Designing an antibody Fv against a DUF1493 family protein

The target was a DUF1493 family protein from Weeksellaceae, or possibly one domain of it.

Target sequence: MLHFKIINNPTEEDVILFFKQHGAYSDRDGIHTVLNTTDRDYLDLIEMFEEFFTIFNLIKNPEDFDVDKYFYEQTFSDFIKWLFCIKNKNLPVYPPITIAHMIEVVKRKEWFEPE

Starting heavy-chain and light-chain variable domains: VH: DVQLQESGPSLVKPSQTLSLTCSVTGDSLSSVLWSWIRKFPGNRLEYMGYVLINDETYYNPSLKSRISITRDTSKNQYYLDLNSVTTEDTATYYCANFPIDYWGQGTLVTVSA VL: DIVLTQSPATLSVTPGNSVSLSCRASQSVEQFLHWYQQKSHESPRLLIKYAKKRESGIPSRFRGRGRGTRFRLSINSVETEDFGMYFCQQFFPQPFTFGGGTKLEIK

Predicted starting complex, target first:
């Protein structure tokens, strides 16, 4: 476990800097940068969220945060469709977790679901 | 509850055809394809190929000219034929369903003069 | 062909301690990755399907995580029956391939 510096009085700028340091801040999108994408290495994403919740002291057990809730979960049916070249036309759309959302999480000092 | 059992010779001479049978019993409603997998000395696993419930096959390109997988639905059996074997084909051979929830016990086949 | 690289090749652990096994794919396999355990003189046993779903009867101390190219199998508080070989296997796309395995052994 890495030793992290807890930030007792976090600011919006502290949150933005955190995500910039993880390469998760898009100059184009700013605070509307979406974090729950398949473009990122998934294990790095898990570690980033655990570190975030640790540094900002937001969750009792940061390792219990289930980022998978915000991704499509593939099933046996998906494999069968791929095997028989059948397109998946009813994939669910999950709400984005943005840096703006994480700023609000810090302000409220608790995790809440994105819309 | 699916049970798979491999059967066939344990010793095959080089240049001959290795022929194995997989006998399947029990409920296989979730199984779409039936596979042959082998484990070489040194714990390396190789997925050899499969036959689908509609009799379509896929063979690992490394084996494509030598391998044949067929089935007999009346006997609930699947077959592996591997032609022109060499000592490098010595391995434990497994049949398995897919998604791979069940494996046979495996049968060691030695290729030796 | 997709190469699955498992690390470490051997992992020595005292029972009661926790371990993490790694599987890395040369290209994305999405979540189409299974984990198997093989004890000496036994057939492989499916532990984790679709990267994270425990197979029926598998203890909760086994946890799979991963998506894309990097996958982990965690075993919390290793028990003596857990020693053996562990393989990852991808099934997206053909040919389906296995990792080289991790041997979990008593320290």
């Amino acid at each position: 476990m890495l030793h992290f510096k807890i930030i007792n009085n976090p600011t919006e700028e502290d949150v933005i800097l955190f995500f910039k340091q993880h390469g998760a801040y898009s100059d184009r999108d700013g605070i509307h940068t979406v974090l729950n994408t398949t473009d990122r290495d998934y294990l790095d994403l898990i570690e980033m969220f655990e570190e975030f919740f640790t540094i900002f002291n937001l969750i009792k057990n940061p390792e219990d945060f289930d980022v998978d809730k915000y991704f499509y979960e593939q099933t046996f049916s998906d494999f069968i469709k791929w095997l028989f070249c059948i397109k998946n036309k009813n994939l669910p759309v999950y709400p984005p977790i943005t840096i703006a959302h994480m700023i609000e999480v810090v302000k409220r000092k608790e995790w809440f679901e994105p819309e | 509850d699916v049970q798979l059992q491999e059967s066939g010779p344990s010793l095959v001479k080089p240049s001959q055809t290795l022929s194995l049978t997989c006998s399947v019993t029990g409920d296989s409603l979730s199984s779409v394809l039936w596979s042959w997998i082998r484990k070489f000395p040194g714990n390396r696993l190789e997925y050899m190929g499969y036959v689908l419930i509609n009799d379509e096959t896929y063979y690992n390109p490394s084996l494509k000219s030598r391998i044949s997988i067929t089935r007999d639905t009346s006997k609930n059996q699947y077959y592996l034929d591997l032609n022109s074997v060499t000592t490098e084909d010595t391995a434990t051979y497994y049949c398995a369903n897919f998604p791979i929830d069940y494996w046979g016990q495996g049968t060691l086949v030695t290729v030796s003069a | 062909d997709i190469v699955l690289t498992q690390s470490p090749a051997t992992l020595s652990v005292t029972p009661g301690n926790s371990v993490s096994l790694s599987c890395r794919a040369s290209q994305s396999v999405e979540q189409f990755l299974h984990w198997y355990q093989q004890k000496s003189h036994e057939s492989p046993r499916l532990l984790i399907k679709y990267a994270k779903k425990r197979e029926s009867g598998i203890p909760s101390r086994f946890r799979g995580r991963g998506r894309g190219t990097r996958f982990r199998l965690s075993i919390n508080s290793v028990e003596t029956e857990d020693f053996g070989m562990y393989f990852c296997q991808q099934f997206f796309p053909q040919p389906f391939t296995f990792g080289g395995g991790t041997k979990l052994e008593i320290k």

The site on the target included a hydrophobic helical face (Phe76, Phe79, Ile80, Trp82, Leu83 and Phe84), a neighbouring loop from Phe71 to Thr75, and acidic residues such as Asp41, Asp44, Glu50 and Asp68. Numbering is sequential along each chain and follows no antibody convention. No affinity was measured: every structure and binding outcome here is a prediction.

1. With heavy-chain Leu33Asn in place, predicted binding fell sharply relative to the starting design. This CDR-H1 leucine had only grazed target Leu83, and the variant gave no reliable pose. So small a contact hardly explained the loss, although a polar amide may have been ill suited to these greasy surroundings. The edit was dropped.

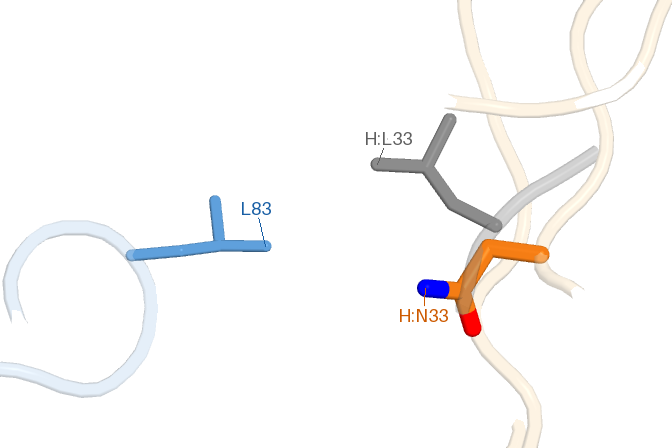
Heavy-chain Leu33Asn near target Leu83, with the variant laid onto the earlier pose; in close-ups the old side chain is gray, the new one orange and the target's residues blue. The close-ups each come from a single predicted structure, whose polar contacts are dashed; a bond that most other predictions lack is treated as absent in the text.

2. Light-chain Phe32Met/Phe92Ser/Pro93Gly appeared to improve modelled binding. In CDR-L1, methionine kept the phenylalanine's packing against target Gln74, Asp78 and Phe79. In CDR-L3, Ser92 replaced packing on target Trp82 with a backbone hydrogen bond to it, while Gly93 only brushed that ring. Heavy-chain Leu33 gained contact with target Phe79, and light-chain Tyr50 lost target Phe76. Smaller, more flexible residues may have let the helix settle differently, but no single edit could be credited. This variant became the current lead.

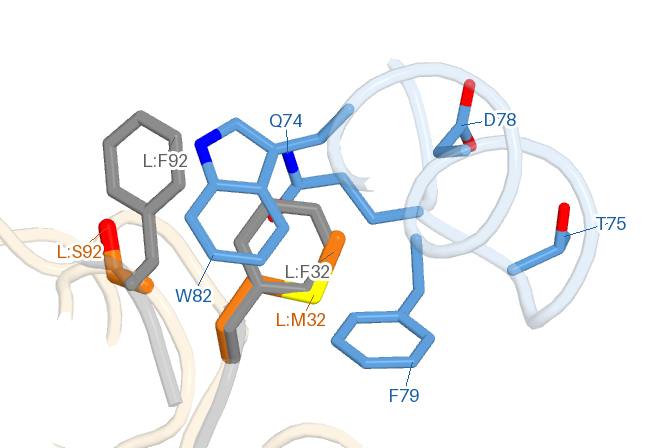
Light-chain Phe32Met and Phe92Ser with target Gln74, Asp78, Phe79 and Trp82.

3. Benchmarked against the current lead, the heavy-chain Val32Tyr variant ranked far lower for predicted binding. The CDR-H1 valine had rested against target Phe76 and Ile80, whereas tyrosine yielded no dependable pose. A space that suited a compact branched side chain probably could not take a large ring, so valine stayed.

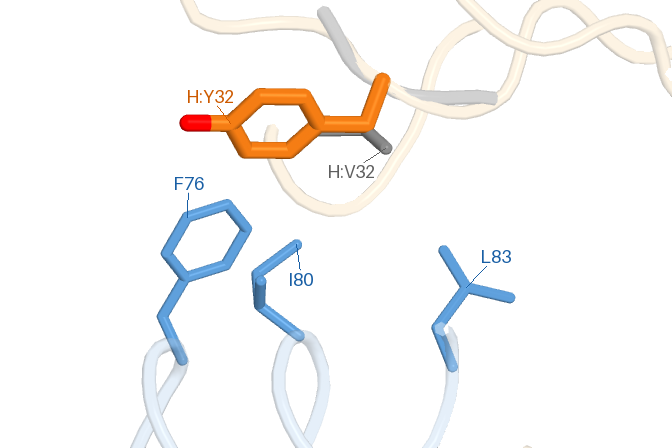
Heavy-chain Val32Tyr near target Phe76, Ile80 and Leu83, with the variant laid onto the earlier pose.

4. With heavy-chain Ile53Phe and light-chain Gln94Lys in place, predicted binding rose. The CDR-H2 isoleucine had made no lasting contact, but phenylalanine reached target Phe84. In CDR-L3, lysine lay against target Trp82 as glutamine had, and light-chain Tyr50 regained target Phe76. Ring-to-ring packing and a cation near an indole were both plausible benefits, though their shares could not be separated. Both edits entered the current lead.

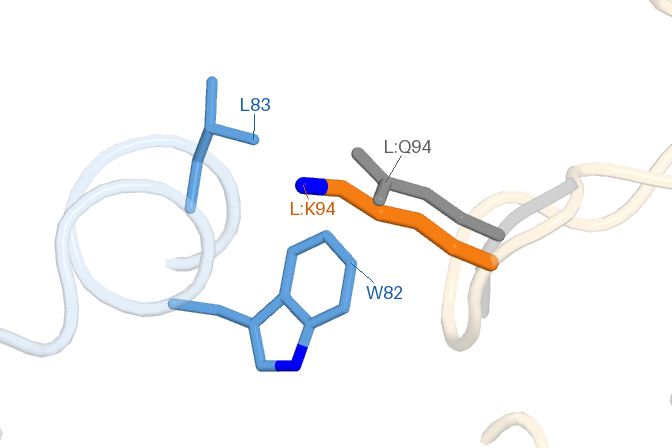
Light-chain Gln94Lys with target Trp82 and Leu83.

5. Light-chain Lys52Asn appeared to strengthen computed binding. The CDR-L2 lysine had formed salt bridges with target Asp68 and Glu73, and asparagine hydrogen-bonded to both instead. Target Glu73 also gained a hydrogen bond from light-chain Gln31 and salt bridges from light-chain Lys53 and Arg67. The shorter, neutral side chain may have freed the glutamate for this wider network, outweighing its own lost charge. The edit joined the current lead.

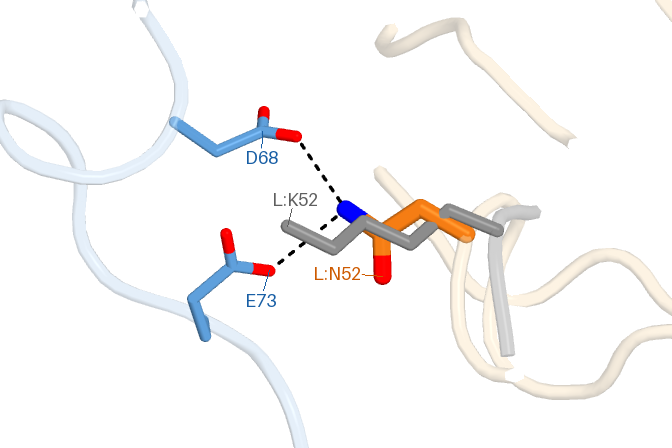
Light-chain Lys52Asn with target Asp68 and Glu73.

6. Set against the current lead, the variant with heavy-chain Leu33Asn and light-chain Tyr50Met ranked far lower for predicted binding. Asparagine gave up the leucine's contact with target Phe79, and neighbouring heavy-chain Val32 lost target Phe76 and Ile80. In CDR-L2, methionine touched target Gln74 and Thr75 but lacked the tyrosine's packing and hydrogen bond to the backbone at target Phe76. Since Leu33Asn had already been damaging alone, the methionine's share was unclear. Neither edit was kept.

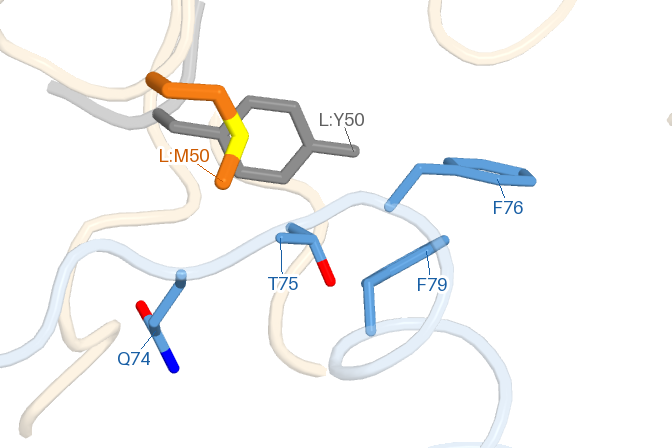
Light-chain Tyr50Met with target Gln74, Thr75, Phe76 and Phe79.

7. With light-chain Met32Tyr/Gly93Met/Lys94Trp in place, modelled binding fell steeply. The pose shifted: Tyr32 left target Gln74, Asp78 and Phe79 and merely skimmed Ile59 and Lys60. Met93 ended up faintly touching target His3 and Phe4, and Trp94 held no stable contact where lysine had met target Trp82. Contacts with target Phe76 and Phe84 were also lost. Three enlargements together may have overfilled the interface, and all were discarded.

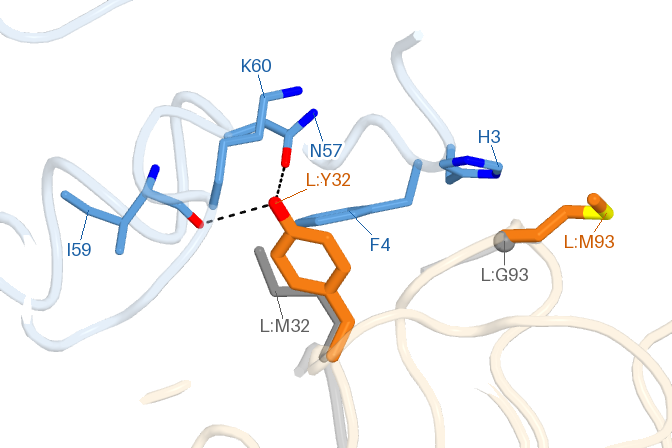
Light-chain Met32Tyr and Gly93Met near target His3, Phe4, Ile59 and Lys60, with the old binder laid onto the new pose.

8. Heavy-chain Leu33Phe appeared to have little effect on predicted binding. Phenylalanine retained the leucine's contact with target Phe79 and added Ile80 and Leu83, but heavy-chain Phe53 lost target Phe84, perhaps cancelling the gain. Together with the asparagine result, this suggested that hydrophobicity mattered more here than extra size. Leucine remained.

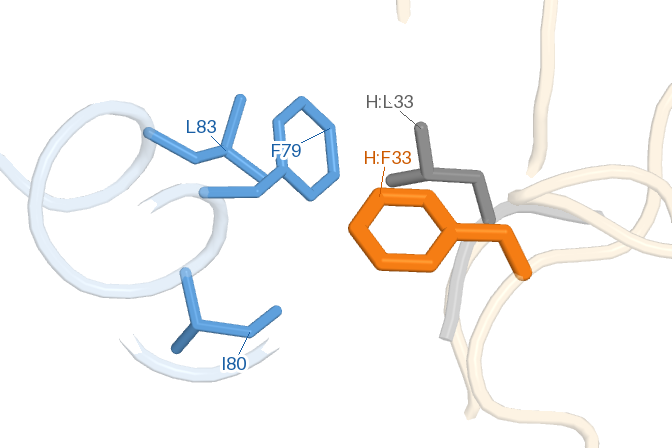
Heavy-chain Leu33Phe with target Phe79, Ile80 and Leu83.

9. Compared with the current lead, the light-chain Tyr50Trp/Lys94Arg variant ranked about equally for predicted binding. Tryptophan covered target Thr75 and Phe76 and extended to Gln74 and Phe79, but lacked the tyrosine's hydrogen bond to the target backbone. Arginine lay on target Trp82 as lysine had. Nearby, light-chain Gln31 gained packing on target Glu73 while light-chain Met32 lost target Asp78. Preserving an aromatic ring and a positive charge seemed tolerable, but neither edit was adopted.

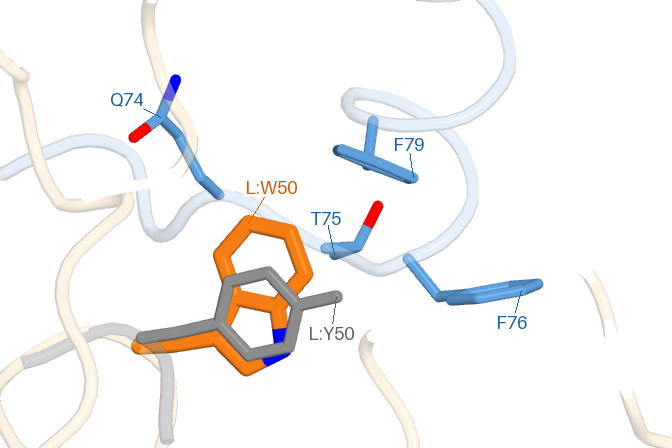
Light-chain Tyr50Trp with target Gln74, Thr75, Phe76 and Phe79.

10. With light-chain Asn52Gly/Lys53Thr/Gly93Leu in place, computed binding dropped heavily. Glycine removed the hydrogen bonds to target Asp68 and Glu73, and threonine removed the salt bridge to Glu73. Leucine, like the glycine before it, scarcely met target Trp82. Stripping partners from the two carboxylates was a likely cause, though a cost from leucine could not be excluded. The current lead was unchanged.

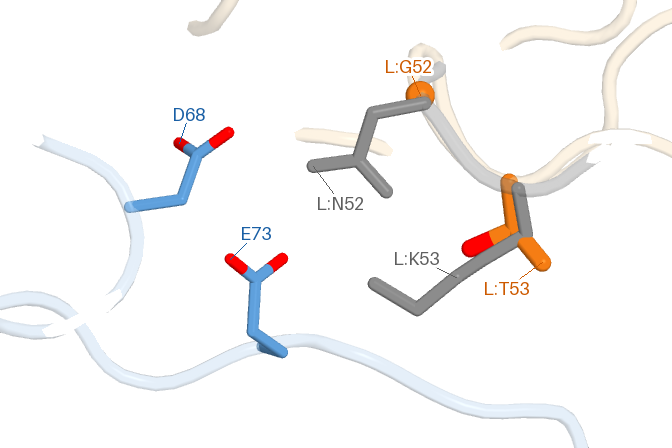
Light-chain Asn52Gly and Lys53Thr with target Asp68 and Glu73.

11. Light-chain Phe96Tyr appeared to impair predicted binding severely. The CDR-L3 phenylalanine had nestled against target Phe79 and Trp82, and with tyrosine no trustworthy pose emerged. The only addition was a hydroxyl, which may have clashed or been buried without a hydrogen-bond partner. Phenylalanine was retained.

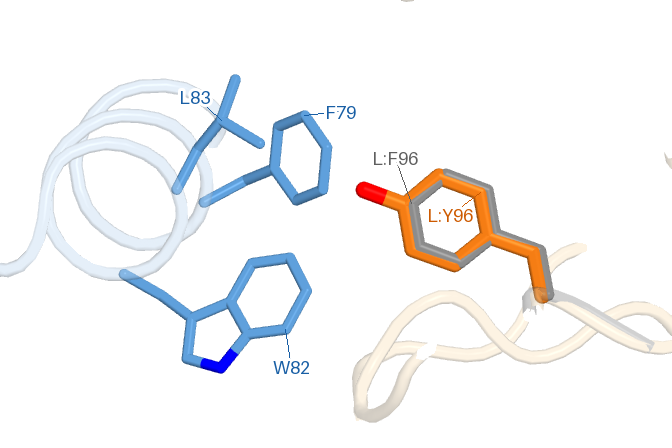
Light-chain Phe96Tyr near target Phe79, Trp82 and Leu83, with the variant laid onto the earlier pose.

12. Benchmarked against the current lead, the variant with heavy-chain Leu52Met and light-chain Glu30Asn/Phe96Val ranked lower for modelled binding. In CDR-H2, methionine kept target Phe84 and added Leu83. In CDR-L1, asparagine still touched target Gln74 but lost the glutamate's hydrogen bond, while valine kept target Trp82 but lost Phe79. Heavy-chain Val32 and light-chain Tyr50 both let go of target Phe76. New contacts, from heavy-chain Tyr50 to target Leu83 and from the light-chain Phe91 backbone to target Trp82, apparently did not compensate. No edit could be singled out, and none was carried forward.

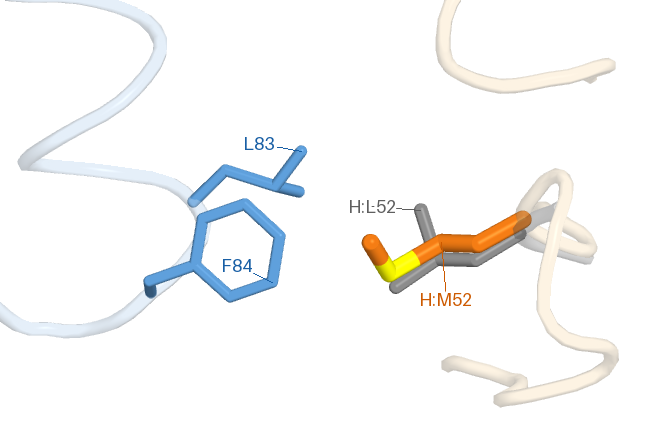
Heavy-chain Leu52Met with target Leu83 and Phe84.

13. With heavy-chain Phe53Tyr and light-chain Tyr50Ser/Ser92Ala in place, predicted binding fell. The new heavy-chain tyrosine only grazed target Phe84, and the small Ser50 lost the packing on target Thr75 and Phe76 along with the hydrogen bond. Light-chain position 92, by now only lightly touching target Trp82, changed little. Weaker aromatic packing at both ends of the helix was a reasonable explanation, and the variant was set aside.

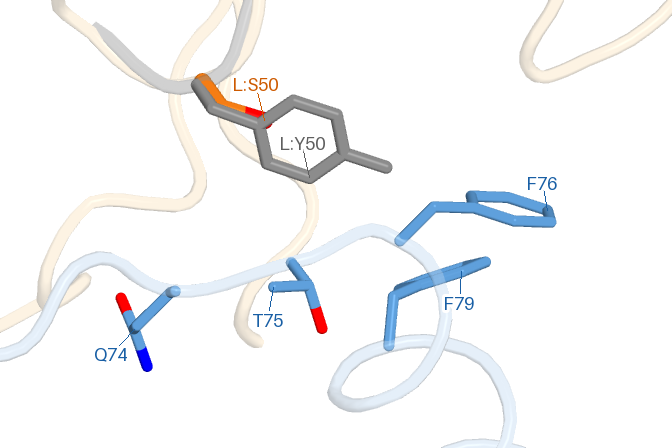
Light-chain Tyr50Ser with target Gln74, Thr75, Phe76 and Phe79.

14. Light-chain Glu30Thr appeared to leave computed binding about level. Threonine preserved the hydrogen bond to target Gln74 while giving up the glutamate's packing against it. Neither the negative charge nor the longer side chain therefore seemed essential, but glutamate stayed in the current lead.

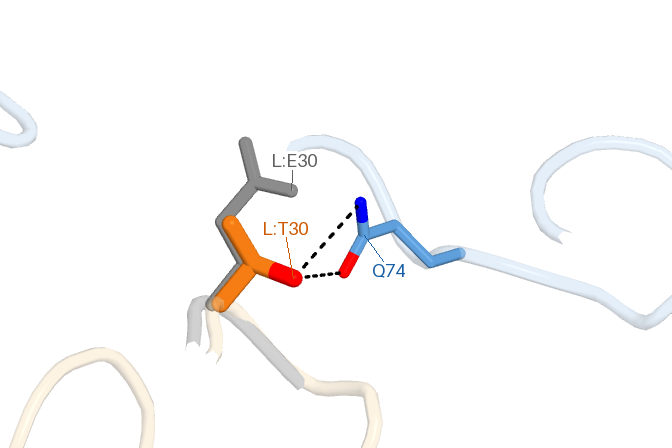
Light-chain Glu30Thr with target Gln74.

15. Against the current lead, the light-chain Lys53Asn variant ranked lower for predicted binding. The lysine's salt bridge to target Glu73 dwindled to a faint touch. Light-chain Gln31 and Asn52 also lost their hydrogen bonds to that glutamate, and light-chain Arg65 lost its salt bridge to target Glu50. The lysine probably helped organize the network, so it was kept. The same substitution had helped at position 52, showing how much placement could matter.

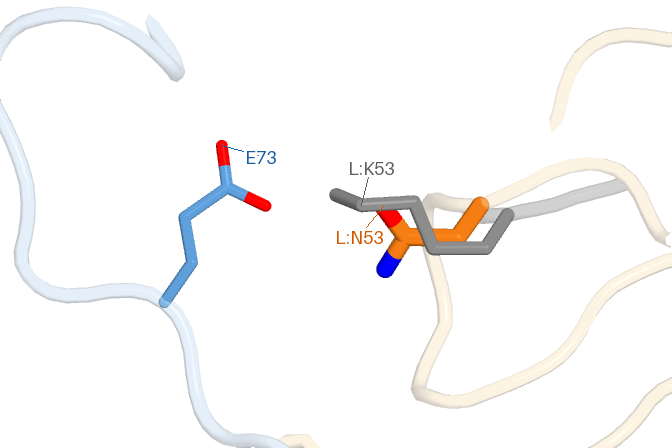
Light-chain Lys53Asn with target Glu73.

The best design overall was variant 5, carrying heavy-chain Ile53Phe and light-chain Phe32Met/Lys52Asn/Phe92Ser/Pro93Gly/Gln94Lys. Its predicted binding was far better than the starting design's, and its interface was modelled with confidence.

Final sequences: VH: DVQLQESGPSLVKPSQTLSLTCSVTGDSLSSVLWSWIRKFPGNRLEYMGYVLFNDETYYNPSLKSRISITRDTSKNQYYLDLNSVTTEDTATYYCANFPIDYWGQGTLVTVSA VL: DIVLTQSPATLSVTPGNSVSLSCRASQSVEQMLHWYQQKSHESPRLLIKYANKRESGIPSRFRGRGRGTRFRLSINSVETEDFGMYFCQQFSGKPFTFGGGTKLEIK

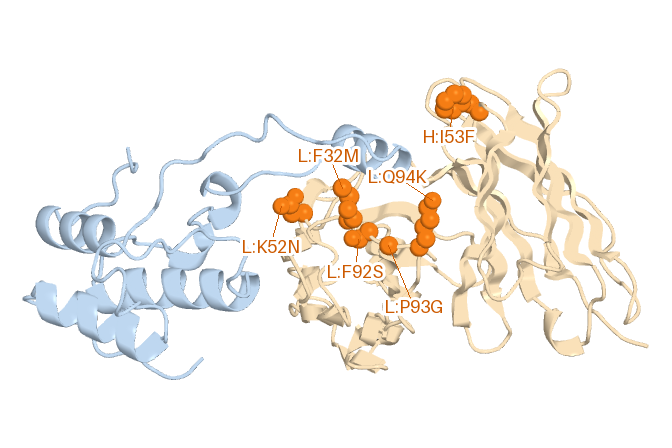
The whole final complex, with the target pale blue, the binder pale orange and side chains that differ from the start as orange spheres.

Against the target's hydrophobic helix, the predictions favored closely fitted nonpolar side chains: compact heavy-chain Val32 at Phe76 and Ile80, leucine or phenylalanine at heavy-chain 33 near Phe79, and light-chain Phe96 at Phe79 and Trp82. Heavy-chain Leu52 and Phe53 covered target Phe84, while heavy-chain Phe98 and Pro99 and light-chain Met32 and Phe91 surrounded target Phe79. Combined edits also supported an aromatic at light-chain 50, small residues at 92 and 93, and lysine or arginine at 94.

Along the target's polar surface, the predictions favored light-chain Asn52 beside Lys53 for Asp68 and Glu73, and accepted either glutamate or threonine at light-chain 30 for Gln74. Light-chain framework Arg65, Arg67 and Arg70 paired with target carboxylates, though they were never varied. The changes to avoid, by these predictions, were asparagine at heavy-chain 33, a bulky ring at heavy-chain 32, a hydroxyl on light-chain Phe96, simultaneous enlargement of light-chain 32, 93 and 94, and loss of the charge at light-chain 53.